# Substitutions in a nanobody designed against a DUF6634 family protein

The target was a DUF6634 family protein from Alphaproteobacteria, or possibly one domain of it.

Target sequence: MARRYTTELVSLYNQALDAVEQRDKFDLGAAPVLTGYVSVKVPTGRIFMFGNATDHPLLGNTLISTSDLVWLDHDVKIARTVSRFYRIEAKADFPKGSLVAAGYLWGRVLGDEELQCMLRENADRFRKLMN

Starting nanobody (VHH): QVQLVESGGGLVQPGGSLRLSCAASGFTSIILSMGWYRQAPGKQRELVARFDVLGRTNYADSVKGRFTISGDNAKNTVYLQMNSLKPEDTAVYYCNAKASKEGYDDIQYDYWGQGTQVTVSS

Computed backbone of the complex, before any changes:
């Protein structure tokens, strides 16, 4: 059974995918920085990052969880969530598969290969849902 | 409804030990960090010990080496082990949690418990 998503999330996810495709048109140097980060899959199947944000437009300098992670490239050190681009630095050293405390939501730390696979699957899924 | 409930306070002699607990319930948010603050009569509330989702801890200088913060993620509970207690540790101890709304990178909440009294009498 296909996962149910809100119309808003489908729209925002697809807007984020479009932004990734057109990323050369954005001033990525102005994006907030996320340091000491981990990528986490929560039981609902959603993928978020935790990390220390710097120059976050609304929260300033603080520990955050992101909105849904859409795309991440370790070589260029940029990530895109449904909300914004982040520059990423200094990935946290968590063992892959570790549980991360998230209140009542248990999160599993994703390794780089599994993360990329899941992000590719999500991109295909959300593009299909747009139609 | 989010609730933080402290327990484990009491009266203890100098040099003694206590273990405080803070049970979190009713969260539909992602807990980013949890910790303990204390407030003595006539003084401002001060940080005692805090840890975050990335495994980092921070202690007030006055308690380093005597107090240890820990957590049990399965029970959504944070503990403060207090050893070598001194009269100056006498205060109301408050549990605090900072949380993020799931799926939002710009909405955070601060939650406080009711406090538990710790009294160290000479």

The site comprised a strand surface bearing target F48, F50, L63, I64 and S65, flanked by charged R46 and R84 and by loop residues including H56 and L59. All three CDRs contacted it. Numbering is sequential along each chain and follows no antibody scheme.

All structures and binding outcomes were computed, not measured. Each variant was compared with its parent, the best design up to that point. Substitutions always refer to the binder.

## E102T and G103E

With E102T and G103E in CDR3, predicted affinity was much lower. In the parent, binder E102 formed a salt bridge with target R46 and packed against F48, while binder G103 lay near target S67 and D68. The variant could not be placed reliably. Losing the salt bridge or bringing a glutamate close to D68 could each have been responsible.

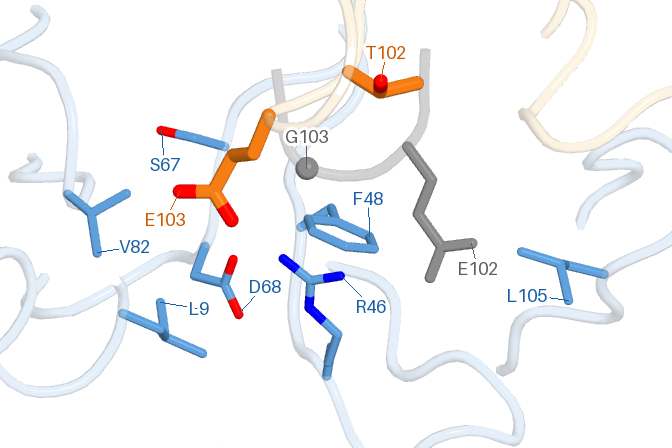
E102T and G103E overlaid on the parent's pose near target R46, F48, S67 and D68, with old side chains gray, new ones orange and target residues blue. Here and below, any dashes link polar atoms that lie close in one sampled model; the text goes by what most predictions agree on, which may be fewer bonds.

## S29G and D52A

S29G in CDR1 and D52A in CDR2 gave a far poorer predicted binder. Position 29 had no stable contact before or after, but alanine lost the packing of D52 against target L63. The binder shifted, and its L32 left target L63 and I64. D52 may have helped seat the neighboring loops, although added flexibility from glycine could also have mattered.

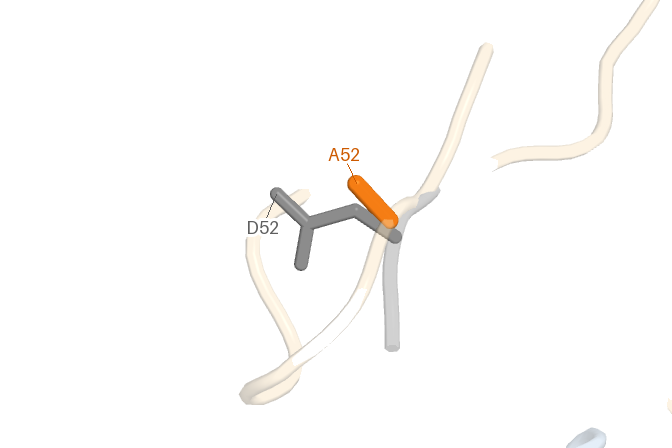
D52A, with the parent superimposed on the variant's pose.

## I30L and D105E

The variant carrying I30L in CDR1 and D105E in CDR3 was expected to be a weaker binder. Leucine still packed against target F48 and F50, and glutamate kept the salt bridge to R84 and hydrogen bonds to H56 and Y86. However, the pose moved and binder Q108 lost its hold on target L59 and L63. The longer acid may have displaced CDR3, but its effect was not separated from that of the leucine.

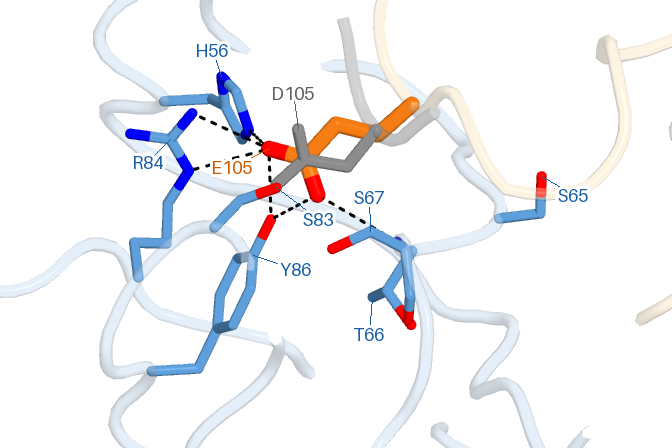
D105E among target H56, T66, S67, R84 and Y86.

## G26S and S29D

Predicted affinity was essentially unchanged by G26S and S29D in CDR1. Neither original residue had a stable contact. Serine made none either, and aspartate only grazed target W106. Binder F51 gained packing against target G103 without evident benefit, and the parent was retained.

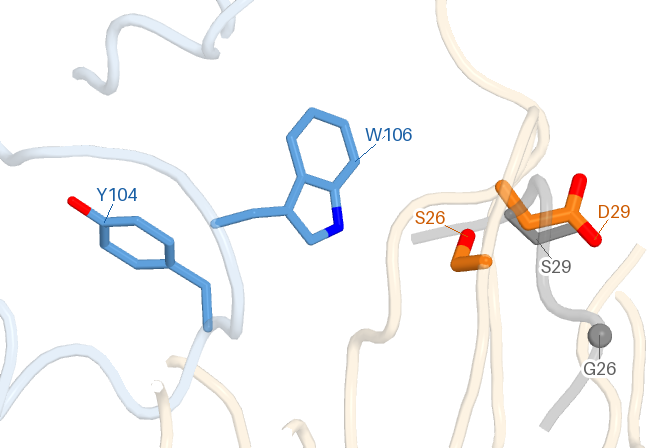
G26S and S29D with target Y104 and W106.

## G26W and S100Y

Combining G26W in CDR1 with S100Y in CDR3 produced a much poorer predicted binder. Tryptophan, at a previously free position, only brushed target T44. Tyrosine packed against target S65 but lost the hydrogen bond that serine had made to it. The pose changed, and binder L32 and D52 both left target L63, suggesting that the added bulk was hard to accommodate.

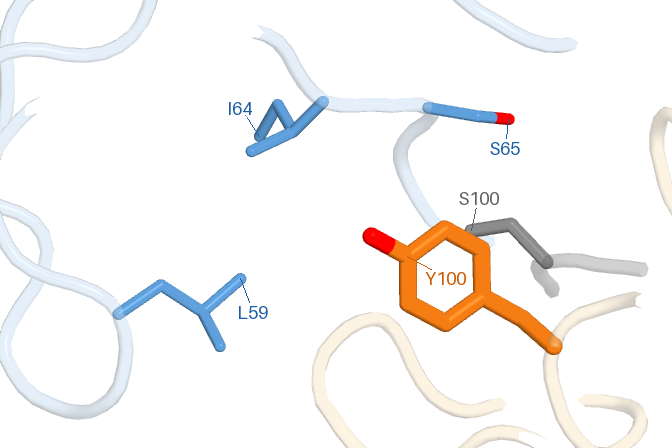
S100Y near target L59, I64 and S65, with the parent superimposed on the variant's pose.

## L32W and Q108Y

L32W in CDR1 with Q108Y in CDR3 lowered predicted affinity sharply. Binder L32 had nestled among target F50, L63, I64 and S65, while Q108 lay against L59 and hydrogen-bonded to the L63 backbone. No dependable pose was obtained. Tryptophan may have been too large for the leucine's space, and tyrosine may have failed to replace the amide's bond.

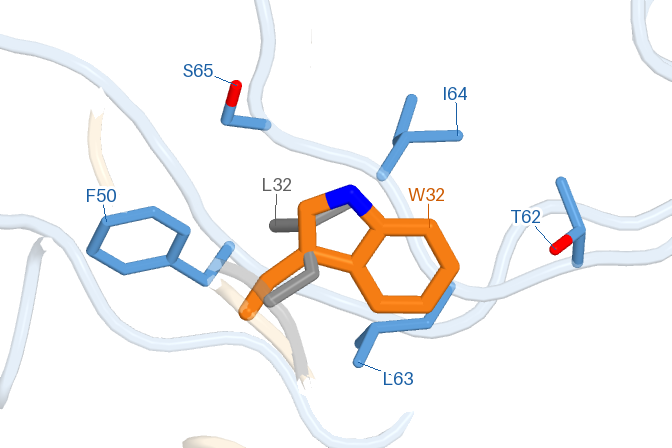
L32W overlaid on the parent's pose beside target F50, L63, I64 and S65.

## S29N and G103E

The variant with S29N in CDR1 and G103E in CDR3 was expected to be a much weaker binder. Its position on the target was uncertain, as with the earlier G103E variant, even though binder E102 was now intact. Because S29 had no stable contact and had accepted aspartate, G103E was the likelier cause. Glutamate could have crowded the loop or repelled target D68.

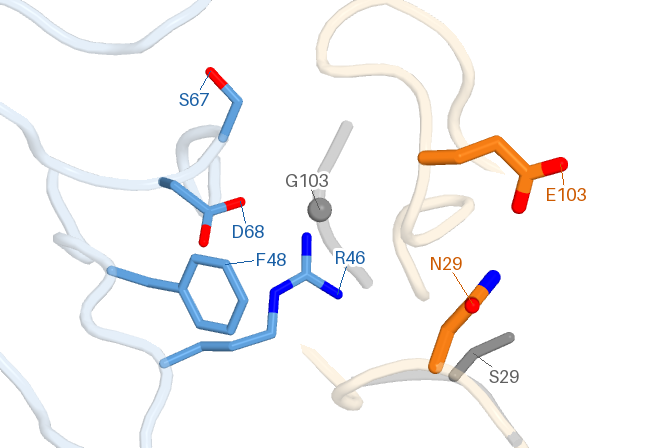
G103E and S29N overlaid on the parent's pose, with target R46, F48, S67 and D68.

## V53W and E102W

Predicted affinity was lower with V53W in CDR2 and E102W in CDR3. At position 53, tryptophan kept target F50 but exchanged L63 for V38, and neighboring binder L54 also lost L63. At position 102, packing against target V42, F48 and L105 came without the R46 salt bridge. The new hydrophobic contacts apparently did not repay these losses.

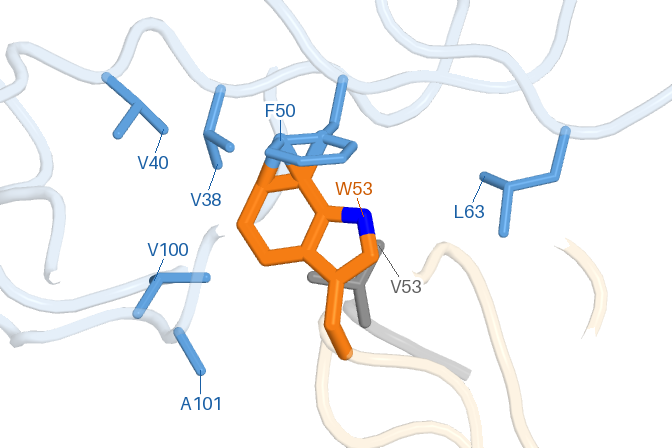
V53W near target V38, F50 and L63.

## S29F and E102D

S29F in CDR1 together with E102D in CDR3 gave a better predicted binder, which became the parent. Aspartate preserved the salt bridge to target R46 and traded packing on F48 for packing and a hydrogen bond with target Y104. Phenylalanine, unlike serine, lightly touched target A102, G103 and Y104, and binder framework residue N76 gained a hydrogen bond to the target G103 backbone. Engaging this loop plausibly explained the gain, though neither substitution was tested alone.

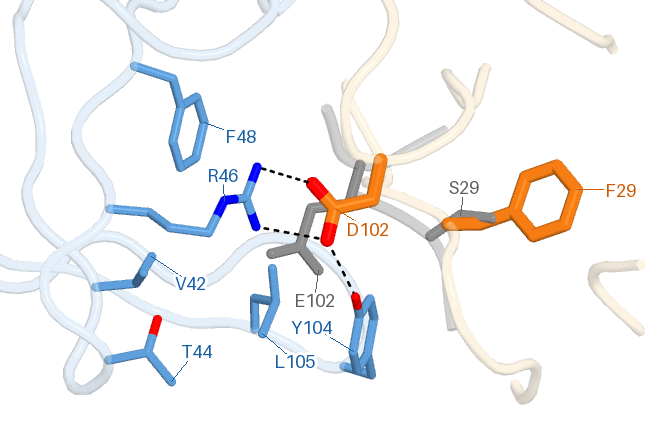
S29F and E102D with target R46, F48, Y104 and L105.

## I31V

I31V in CDR1 left predicted affinity about the same and was not carried forward. Both residues packed against target G103, so the extra methyl group of isoleucine appeared dispensable.

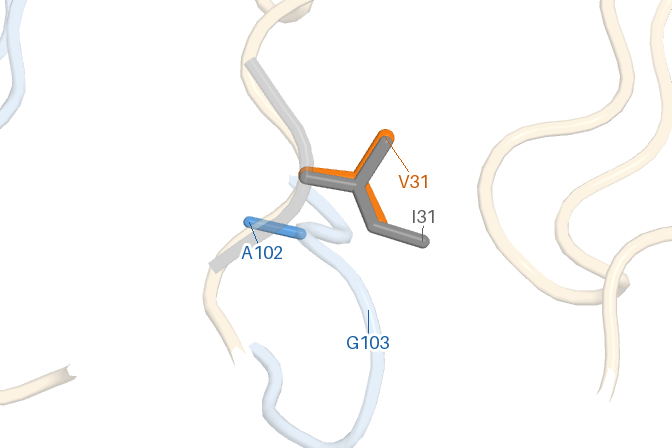
I31V beside target A102 and G103.

## R56G

With R56G alone, in CDR2, the variant was expected to be a stronger binder and replaced the parent. Arginine had by then only marginal contact with target N52 and L63, and glycine had no stable contact. Elsewhere, binder D105 altered its bonding to target H56 and lost S83, while D106 left target L58. These changes did not clearly explain the gain. Removing a long, flexible side chain that contributed little may have helped.

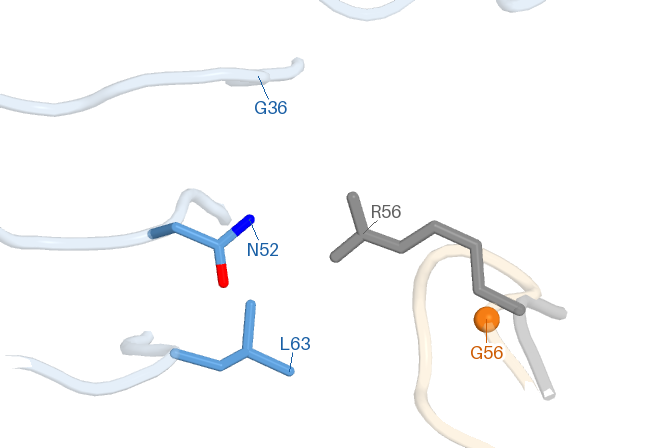
R56G with target G36, N52 and L63.

## I30L and D105Y

Predicted affinity fell steeply with I30L in CDR1 and D105Y in CDR3. In a shifted pose, leucine retained target F50 and A102 but exchanged F48 for S65. Tyrosine merely grazed target L58, giving up the aspartate's salt bridge to R84 and hydrogen bonds to H56 and Y86. The drop exceeded that seen when I30L accompanied D105E, consistent with a need for negative charge here, although the parents differed.

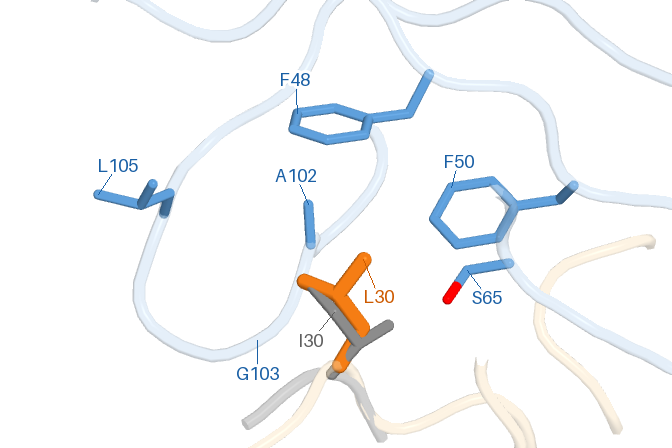
I30L among target F48, F50, S65 and A102.

## F27M and S100R

F27M in CDR1 and S100R in CDR3 yielded a far poorer predicted binder. Methionine lost the phenylalanine's slight contact with target Y104. Arginine kept a hydrogen bond to target S65 and also reached F48 and T66, but the binder moved, separating its L32 from target F50 and its D105 from target H56 and R84. As with S100Y, a large residue at position 100 may have pushed more useful contacts apart.

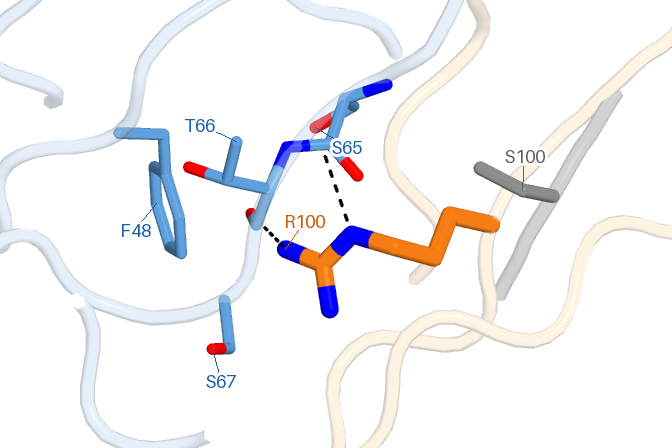
S100R beside target F48, S65, T66 and S67.

## D105W and Q108T

The variant with D105W and Q108T in CDR3 was expected to be a much weaker binder. No trustworthy pose emerged. Tryptophan could not supply the aspartate's charge opposite target R84, and threonine was probably too short to reach the target L63 backbone as glutamine had. Either loss could have released the loop.

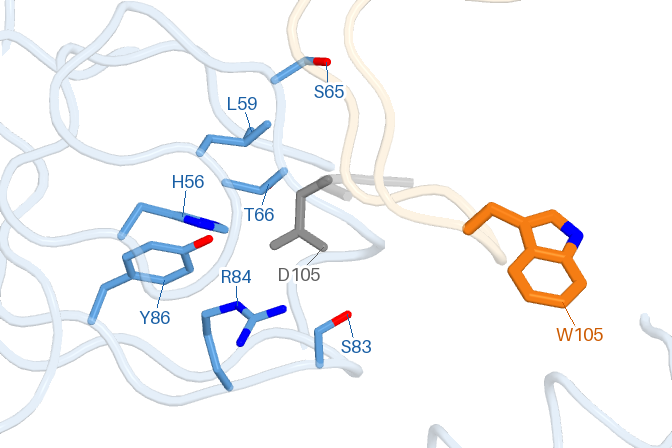
D105W overlaid on the parent's pose among target H56, T66, R84 and Y86.

## I107T

Predicted affinity was comparable after I107T in CDR3, and the parent was kept. Isoleucine and threonine both only skimmed target L59, suggesting that hydrophobicity mattered little at this peripheral position.

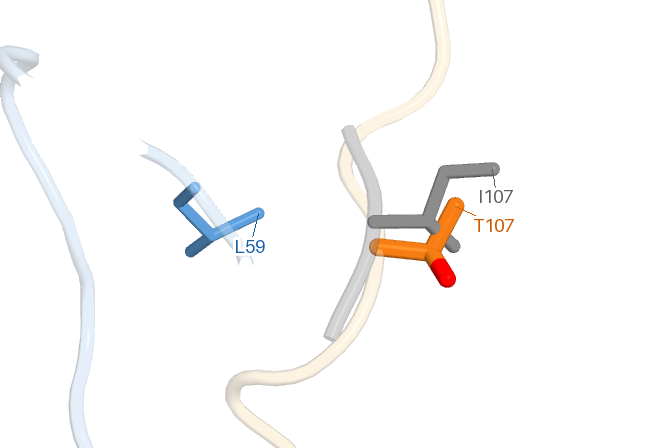
I107T next to target L59.

## F51L and K101R

F51L in CDR2 with K101R in CDR3 made a better predicted binder, and both were retained. Neither position had a stable target contact before or after, so the contacts offered no explanation. An indirect effect on loop conformation was possible.

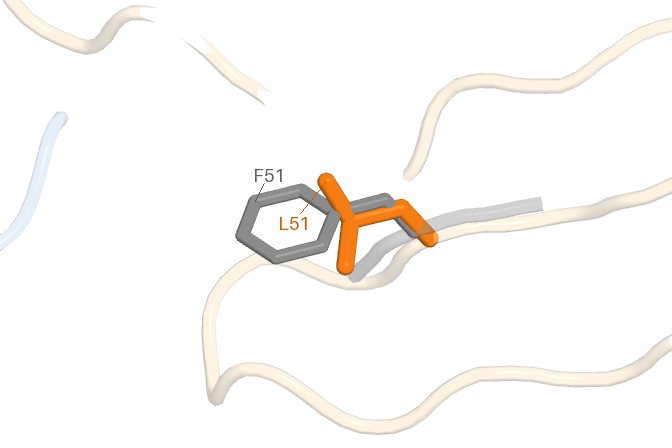
The binder around F51L.

## Final design and preferences of the site

The best design carried S29F, F51L, R56G, K101R and E102D. Its predicted affinity was far higher than that of the starting nanobody, and its interface was modelled with confidence.

Final sequence: QVQLVESGGGLVQPGGSLRLSCAASGFTFIILSMGWYRQAPGKQRELVARLDVLGGTNYADSVKGRFTISGDNAKNTVYLQMNSLKPEDTAVYYCNAKASRDGYDDIQYDYWGQGTQVTVSS

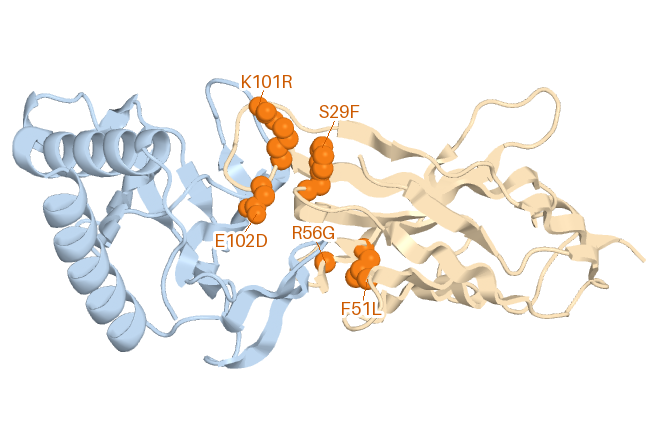
The final complex, with the target pale blue, the binder pale orange and side chains that differ from the start as orange spheres.

The predictions favored moderately sized aliphatic residues over the target's strands. Binder I30, L32, V53 and L54 gathered around target F50, with binder D52 against target L63. At the edge, binder F27, I31, N73 and N76 engaged the target segment from A101 to W106.

In CDR3, the predictions favored short acids facing the target's arginines: D102 for target R46 and Y104, and D105 for target R84, H56 and Y86. They also favored a small hydroxyl residue, S100, opposite target S65, glycine at binder position 103, and Q108 to bond with the target L63 backbone. Binder positions 29, 31 and 107 tolerated change, and glycine was preferred to arginine at 56.

Because most substitutions were paired, individual preferences remained inferences. On that basis, the predictions argued against bulky residues at binder positions 32, 53 and 100, glutamate at 103, replacing D52 or Q108, and removing either acid at 102 or 105. Added contacts did not make up for disturbing this arrangement.